# Fitting a nanobody to a bacterial tautomerase-domain protein

The surface this nanobody covers is made of helical stretches and their neighbouring loops, with small hydrophobic side chains set among charged and polar ones. It belongs to a bacterial 4-oxalocrotonate tautomerase domain-containing protein.

Target sequence: MPVFQAHLPADRFTSEQKRALGAALPQALNDALGIPAEDQFVTINTHSPDELFLDPSYGDVQRTQDAVIITVLFTAERPLADKRALVQAIAENASVALGIGENDVFIALVPVPRENFSFGHGRLQLAPDVPLA

Starting nanobody: QVQLVESGGGLVQAGGSLRLSCAASGFTLDKYLVGWYRQAPGKEREFVAAIFFKFGVTYYADSVKGRFTISRDNAKNTVYLQMNSLKPEDTAVYYCAVRRRFSARLLEGADYWGQGTQVTVSS

The predicted pose of the binder on its target:
């Protein structure tokens, strides 16, 4: 039940590219982990130059003005091999969707316990049931 | 060798339907935006519909929304255009095309083009 948060520079990508990204990110879960891409939760956020600062060379990766951040809130307890597969799939799919190099795709994987997702109604649907009164 | 082969064109009465096919050989469509474009006599080629093959995201020109549906078949490496409620103004040569790179406007051109298939809608 992952949630994707994409942060893009303003005025560098069309609405068509943003729509493609919104599908590309859930597809990366299927590509990497075999998880169905239904139930997508994706936010795509654009930022002016005064609101997005991506280091041009941190970690010996050269980044252009097209660089983006993608944060993934995903269920905890995934082995490292799964995380490696997921970042590879996200980088590839975002690169295809936005027409950018994989060097411009910065990814943070944030593990979240299953019971920390509320799907609505102020309830934790994946937590154990509360006994009736 | 890379090929895009369109089929399914023909003559149809207004209000009728046709299904166009675009089959790719020599490459897989999975990293491409696949589009249908059309050109009527004496007019410029115009965008009709497109699908990101891998992602399933679709785009339509306003003139065909609600009447045309683009779809894909991964196993056959093929894209389809279902054209319903056809009008005489839909008469054109329909081209399948693919775009590999997305650094420009997605719907304003393509890297490879098919030969085209004629669609004629009689009134």
């Amino acid at each position: 039940m992952p949630v994707f948060q994409a942060h893009l520079p303003a005025d560098r990508f069309t609405s068509e590219q943003k729509r493609a990204l919104g599908a590309a990110l859930p597809q990366a879960l299927n590509d990497a982990l075999g998880i169905p891409a239904e139930d997508q939760f994706v936010t795509i956020n654009t930022h002016s130059p005064d609101e997005l600062f991506l280091d041009p060379s941190y970690g010996d990766v050269q980044r252009t003005q097209d660089a983006v951040i993608i944060t993934v809130l995903f269920t905890a307890e995934r082995p490292l091999a799964d995380k490696r597969a997921l970042v590879q799939a996200i980088a590839e799919n975002a690169s295809v969707a936005l027409g950018i190099g994989e060097n411009d795709v910065f990814i943070a994987l944030v593990p979240v316990p299953r019971e920390n997702f509320s799907f609505g109604h102020g309830r934790l649907q994946l937590a154990p049931d509360v006994p009736l009164a | 060798q890379v090929q895009l082969v369109e089929s399914g064109g023909g003559l149809v009465q207004a209000g009728g339907s046709l299904r166009l096919s675009c089959a790719a050989s020599g490459f897989t469509l999975d990293k491409y935006l696949v589009g249908w474009y059309r050109q009527a006599p004496g007019k410029e080629r115009e965008f009709v519909a497109a699908i990101f093959f891998k992602f399933g995201v679709t785009y339509y020109a306003d003139s065909v929304k609600g009447r045309f549906t683009i779809s894909r078949d991964n196993a056959k490496n093929t894209v389809y255009l279902q054209m319903n409620s056809l009008k005489p103004e839909d008469t054109a040569v329909y081209y399948c095309a693919v775009r590999r790179r997305f650094s420009a406007r997605l719907l304003e051109g393509a890297d490879y083009w098919g030969q085209g298939t004629q669609v004629t809608v009689s009134s």

Every structure and every verdict on binding here comes from computation, with no experiment behind it.

Each candidate is built on the best design so far, the parent, and compared with it. Mutations are always in the nanobody, whose residues are numbered sequentially rather than by an antibody scheme. At the outset, the nanobody has no reliably modelled position on the target.

## Candidate 1: Val57→Ile

Val57→Ile, in CDR2, is predicted to be deleterious. Isoleucine lengthens a branched hydrophobic side chain by one carbon, but neither version docks convincingly, so no contact can explain the decline.

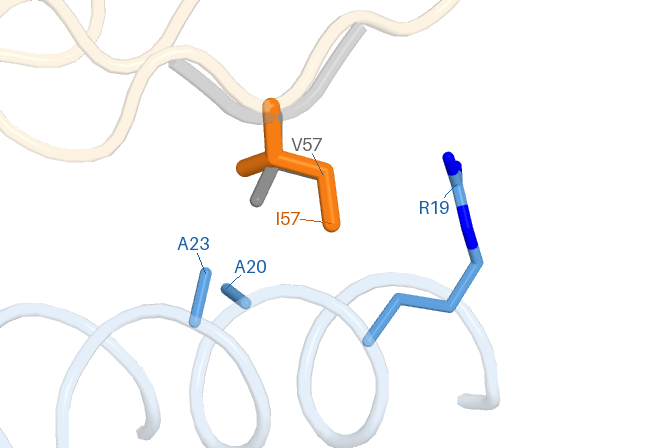
Val57→Ile near target Arg19, Ala20 and Ala23, with the old side chain gray, the new one orange and target residues blue. In every panel, a dashed line is a polar contact in that particular model; some don't hold up in repeat predictions, and the text doesn't count them.

## Candidate 2: Thr58→Tyr

Thr58→Tyr, next along CDR2, is expected to hurt. A small polar residue becomes a bulky aromatic one, and the placement stays too uncertain to say why that matters.

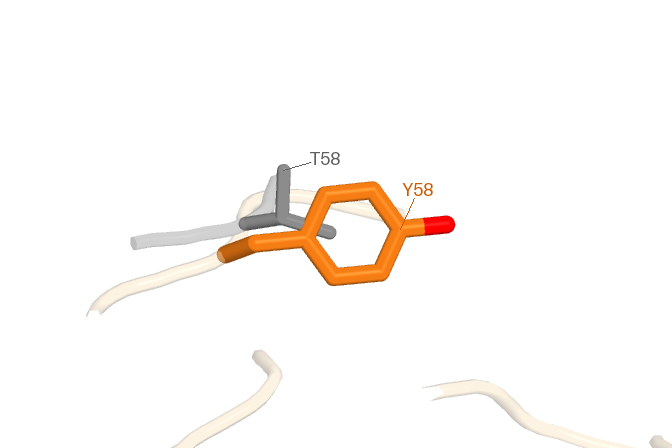
Thr58→Tyr, with no target residue close enough to draw.

## Candidate 3: Phe102→Leu

Phe102→Leu, in CDR3, is predicted to be neutral. The position loses its ring but stays hydrophobic, and the complex remains ill defined. The starting sequence is still the parent.

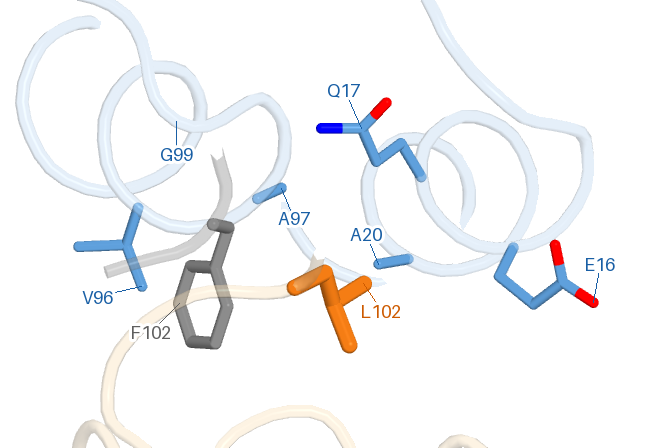
Phe102→Leu with target Glu16, Gln17, Ala20, Val96, Ala97 and Gly99.

## Candidate 4: Phe55→Ile

With Phe55→Ile in CDR2, the modelled interface deteriorates. A flat ring gives way to a smaller, branched group, though without a trustworthy pose the loss cannot be traced to any contact.

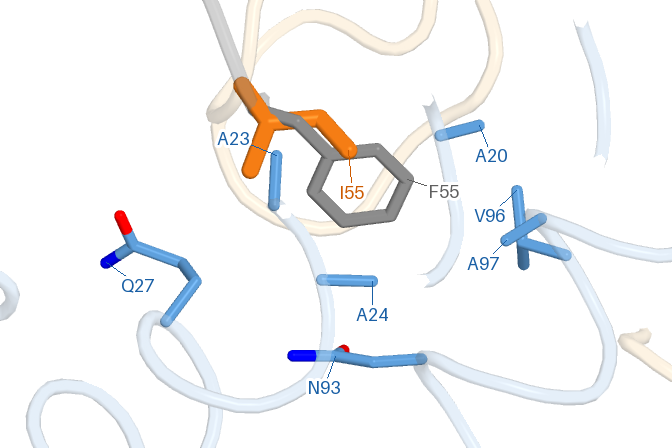
Phe55→Ile among target Ala20, Ala23, Ala24, Gln27, Asn93, Val96 and Ala97.

## Candidate 5: Tyr59→Val

Tyr59→Val, also in CDR2, is predicted to be strongly beneficial. The nanobody now takes up a well-defined position, with Val59 resting against the target's helical Glu16.

Glutamate has a short hydrocarbon stretch below its charged tip, which a compact hydrophobic residue can lie against. Tyrosine may have been too large to let the loop settle, although its own contacts are unknown. This candidate becomes the parent.

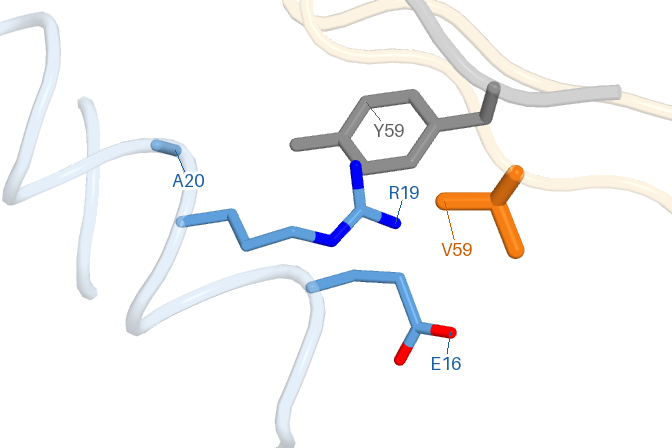
Tyr59→Val beside target Glu16, Arg19 and Ala20.

## Candidate 6: Asp30→Asn, Val57→Ile, Arg101→Phe

Asp30→Asn in CDR1, Val57→Ile in CDR2 and Arg101→Phe in CDR3 are together expected to help. All keep their partners: residue 30 grazes target Val96, residue 57 lies against target Arg19 and Ala20, and residue 101 leans on target Ile100.

Phenylalanine is a plausible match for a hydrophobic isoleucine, but no mutation can be credited separately. Val57→Ile, unfavourable in the poorly docked starting design, is now part of a gain. All three carry forward.

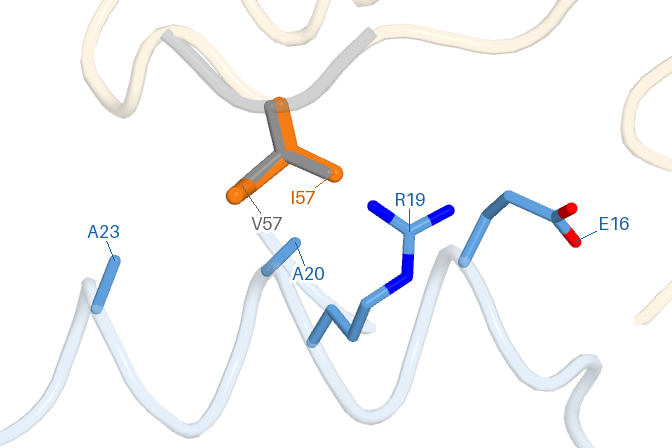
Val57→Ile with target Glu16, Arg19, Ala20 and Ala23.

## Candidate 7: Ser103→Ala

Ser103→Ala, in CDR3, leaves the modelled interface about as good as before. Serine hydrogen-bonds to target Asp66, and its backbone bonds to target Gln17 and the backbone of Gly99. Alanine lacks the hydroxyl and keeps no lasting contact.

The contacts do not explain why this costs so little, but those bonds appear dispensable. The parent retains Ser103.

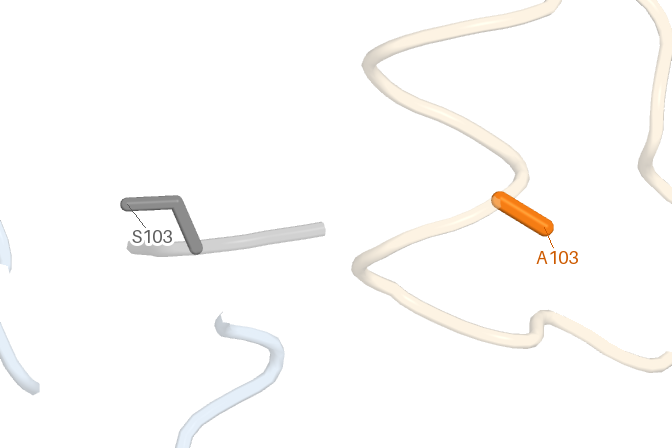
Ser103→Ala, with the old binder laid onto the new pose and no target residue near enough to show.

## Candidate 8: Phe102→Lys, Ala104→Ser, Arg105→Gly, Ala110→Ile

With Phe102→Lys, Ala104→Ser, Arg105→Gly and Ala110→Ile, all in CDR3, the modelled interface improves. Phe102 sits against target Gln17, Leu98 and Gly99. Lys102 instead runs along target Phe13, Asp66, Gly99 and Ile100, forming a salt bridge with Asp66 and a hydrogen bond to the backbone of Arg12. It keeps the backbone bond to Gly99, though its charge comes close to that of Arg12.

Ser104 gives up alanine's packing and backbone bond with target Arg12, while positions 105 and 110 make no steady contact in either form. Elsewhere, the nanobody's Thr58 gains a backbone hydrogen bond to target Arg19, and its Phe52 loses touch with target Ala97.

Lysine looks well suited, with a greasy stem for packing and an amine for the acid, but this comparison cannot separate the four mutations. All enter the parent.

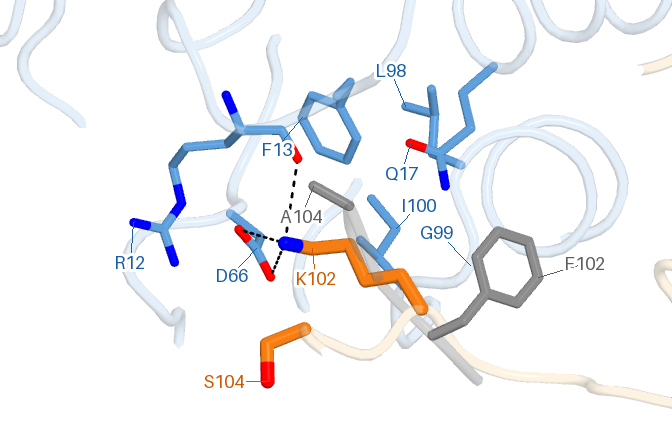
Phe102→Lys and Ala104→Ser with target Arg12, Phe13, Gln17, Asp66, Leu98, Gly99 and Ile100.

## Candidate 9: Asn30→Asp, Phe101→Asp, Lys102→Arg

Asn30→Asp, Phe101→Asp and Lys102→Arg are predicted to be highly deleterious as a set, and the defined pose disappears. Asp101 puts a charge where a ring covered target Gly99 and Ile100, while Arg102 may be too bulky for lysine's place near target Arg12. Either could be responsible. Asp30 seems a less likely cause, since an earlier parent docks with it.

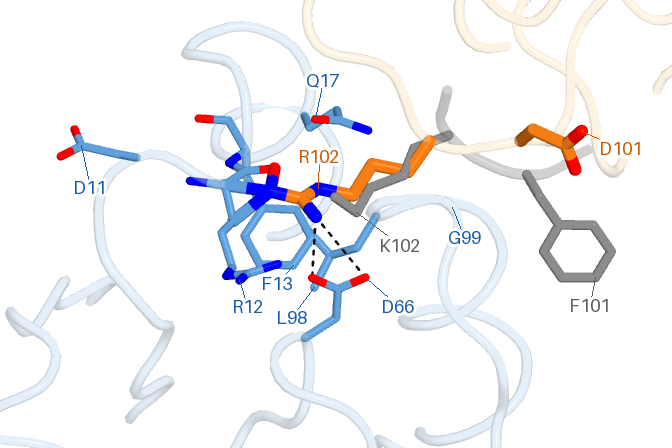
Lys102→Arg and Phe101→Asp near target Asp11, Arg12, Phe13, Gln17, Asp66, Leu98 and Gly99.

## Candidate 10: Lys102→Phe

Lys102→Phe is expected to hurt badly. The ring returns to target Gln17, Leu98 and Gly99, keeping the backbone bond to Gly99. Gone are the Asp66 salt bridge, the bond to Arg12 and the packing against Phe13 and Ile100. The nanobody's Phe52 regains target Ala97, and its Thr58 loses the bond to target Arg19.

This reversal isolates Lys102 as important. Its polar contacts and packing apparently outweigh any repulsion from target Arg12, so it stays.

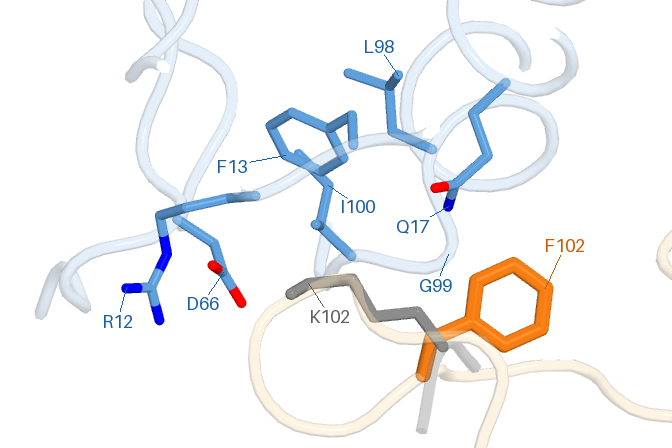
Lys102→Phe among target Arg12, Phe13, Gln17, Asp66, Leu98, Gly99 and Ile100.

## Candidate 11: Lys31→Asn, Phe52→Glu, Phe55→Leu, Phe101→Tyr

Under Lys31→Asn, Phe52→Glu, Phe55→Leu and Phe101→Tyr, the modelled interface deteriorates sharply, leaving no dependable pose. In the parent, Lys31 of CDR1 pairs with target Glu92 and touches Val96. Phe52 of CDR2 covers target Glu16, Gln17 and Ala20, and Phe55 spans target Ala23, Ala24, Gln27, Asn93, Val96 and Ala97.

Asparagine cannot form that salt bridge, Glu52 could repel target Glu16, and leucine offers less surface. Tyr101 adds a hydroxyl by a largely nonpolar spot. The blame cannot be divided among them.

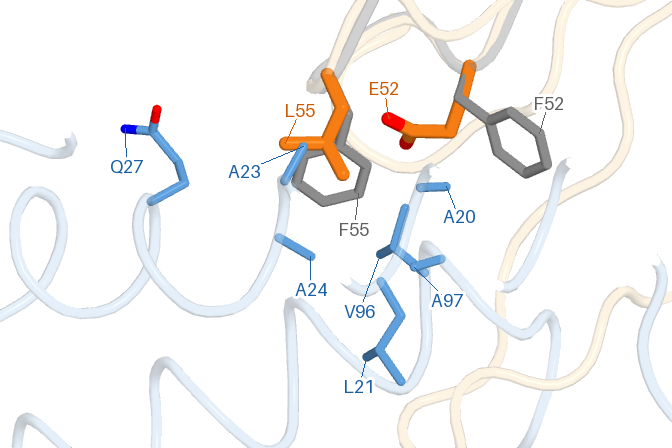
Phe55→Leu and Phe52→Glu, with the variant laid onto the earlier design's pose, near target Ala20, Leu21, Ala23, Ala24, Gln27, Val96 and Ala97.

## Candidate 12: Leu106→Trp

Leu106→Trp, in CDR3, is predicted to be beneficial. Neither residue touches the target consistently, and the nanobody's Thr58 loses its backbone bond to target Arg19, so the contacts do not account for the gain. The larger ring might steady the loop, but that is conjecture. Trp106 joins the parent.

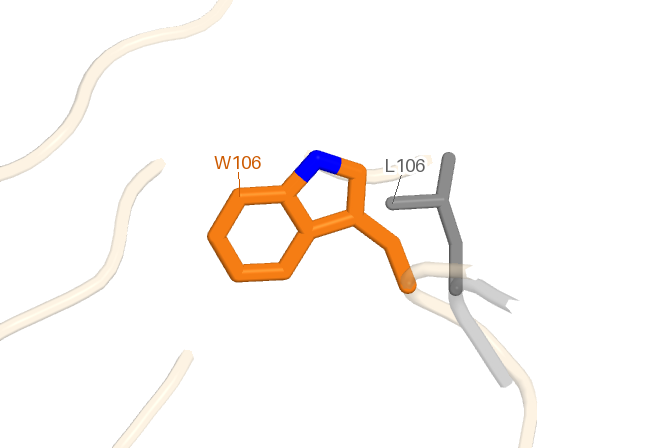
Leu106→Trp, with no target residue within drawing range.

## Candidate 13: Phe101→His

Phe101→His is expected to hurt. Phenylalanine lies against target Gly99 and Ile100, whereas histidine only brushes Gly99. The smaller, more polar ring probably covers this loop less well, and the parent is kept.

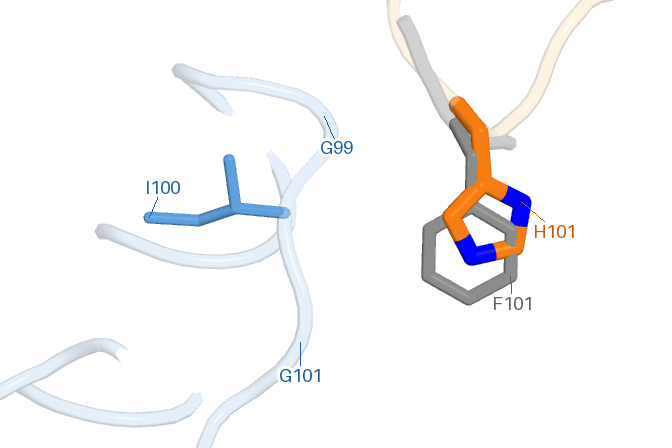
Phe101→His beside target Gly99, Ile100 and Gly101.

## Candidate 14: Phe55→Met, Ile57→His, Arg100→Tyr

Combining Phe55→Met, Ile57→His and Arg100→Tyr is predicted to be severely deleterious, and the docking becomes uncertain. The parent's Arg100, in CDR3, hydrogen-bonds to both the side chain and backbone of target Ser95 while lying against Val96, a pattern tyrosine is unlikely to reproduce.

Met55 also removes the ring from between the target helices, and His57 brings polarity to the contact with target Arg19 and Ala20. Any of these could contribute.

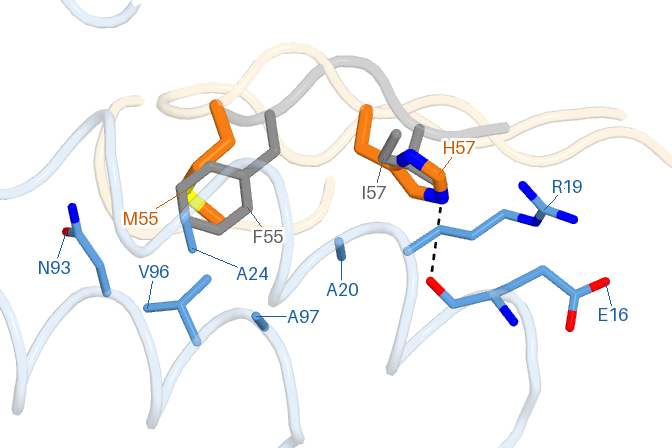
Phe55→Met and Ile57→His with target Glu16, Arg19, Ala20, Ala24, Asn93, Val96 and Ala97.

## Candidate 15: Asn30→Val, Phe52→Tyr, Phe55→Arg, Val59→Trp

With Asn30→Val, Phe52→Tyr, Phe55→Arg and Val59→Trp, the modelled interface deteriorates greatly and no clear pose survives. Asn30 only skims target Val96, but the others have firmer roles. Arg55 brings charge to an alanine-rich patch, Tyr52 adds a hydroxyl near target Ala20, and Trp59 restores bulk beside target Glu16. The last fits the earlier trouble with Tyr59, without confirming the cause.

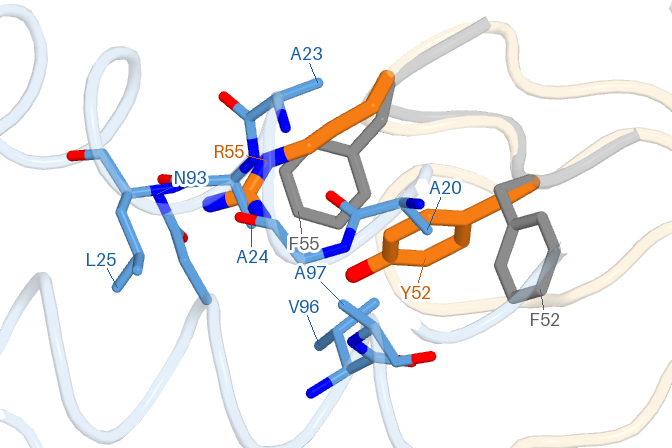
Phe55→Arg and Phe52→Tyr, with the variant placed on the earlier design's pose, near target Ala20, Leu21, Ala23, Ala24, Leu25, Asn93, Val96 and Ala97.

## Candidate 16: Phe55→Leu

Phe55→Leu is expected to hurt a great deal. Leucine touches target Ala20, Ala24 and Ala97 but misses Ala23, Gln27, Asn93 and Val96, all of which phenylalanine reaches. The nanobody's Phe52 picks up target Ala97, while its Arg100 loses its packing on target Val96.

Hydrophobicity alone seems insufficient here. The target's small alanines probably leave room that a broad ring fills better.

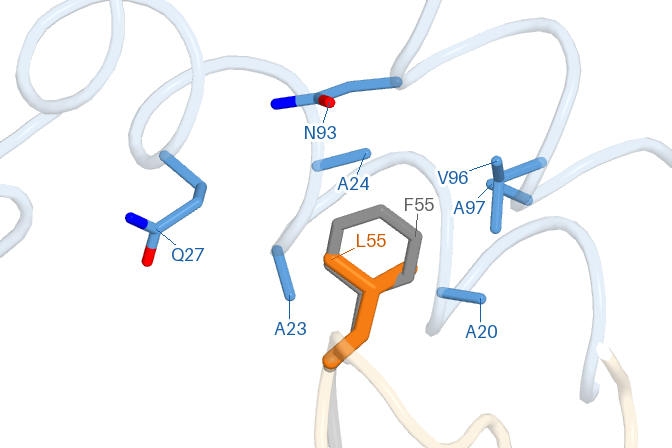
Phe55→Leu among target Ala20, Ala23, Ala24, Gln27, Asn93, Val96 and Ala97.

## What this target wants from a binder

The best design is candidate 12, with a confidently modelled interface and far better predicted binding than the start. It carries Asp30→Asn, Val57→Ile, Tyr59→Val, Arg101→Phe, Phe102→Lys, Ala104→Ser, Arg105→Gly, Leu106→Trp and Ala110→Ile.

Final sequence: QVQLVESGGGLVQAGGSLRLSCAASGFTLNKYLVGWYRQAPGKEREFVAAIFFKFGITVYADSVKGRFTISRDNAKNTVYLQMNSLKPEDTAVYYCAVRRFKSSGWLEGIDYWGQGTQVTVSS

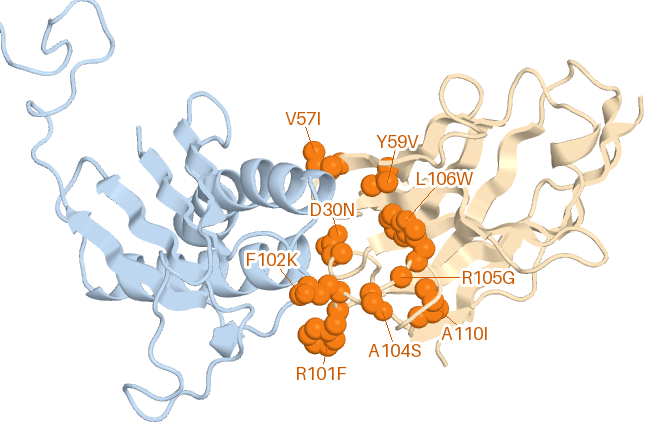
The whole final complex, with the target pale blue, the binder pale orange and side chains that differ from the start as orange spheres.

On the target's helices, the predictions favor a hydrophobic CDR2: phenylalanine at 55 across the alanine-rich patch, and compact valine at 59 against target Glu16. The nanobody's Phe52 and Ile57 complete the packing around target Ala20, though their individual worth is less certain.

On the target's loops, they favor lysine at 102 to reach target Asp66 and the Arg12 backbone, and phenylalanine at 101 over target Gly99 and Ile100. Trp106 is also favored, for reasons the contacts leave open. The model adds polar links from the nanobody's Arg100 to target Ser95 and from its Lys54 to target Asp31 and Asn93, neither tested alone.

The predictions argue against smaller aliphatic residues at 55, tyrosine at 59, histidine at 101 and phenylalanine at 102. New charges at 52, 55 or 101 also look risky, although that evidence comes only from combined mutations.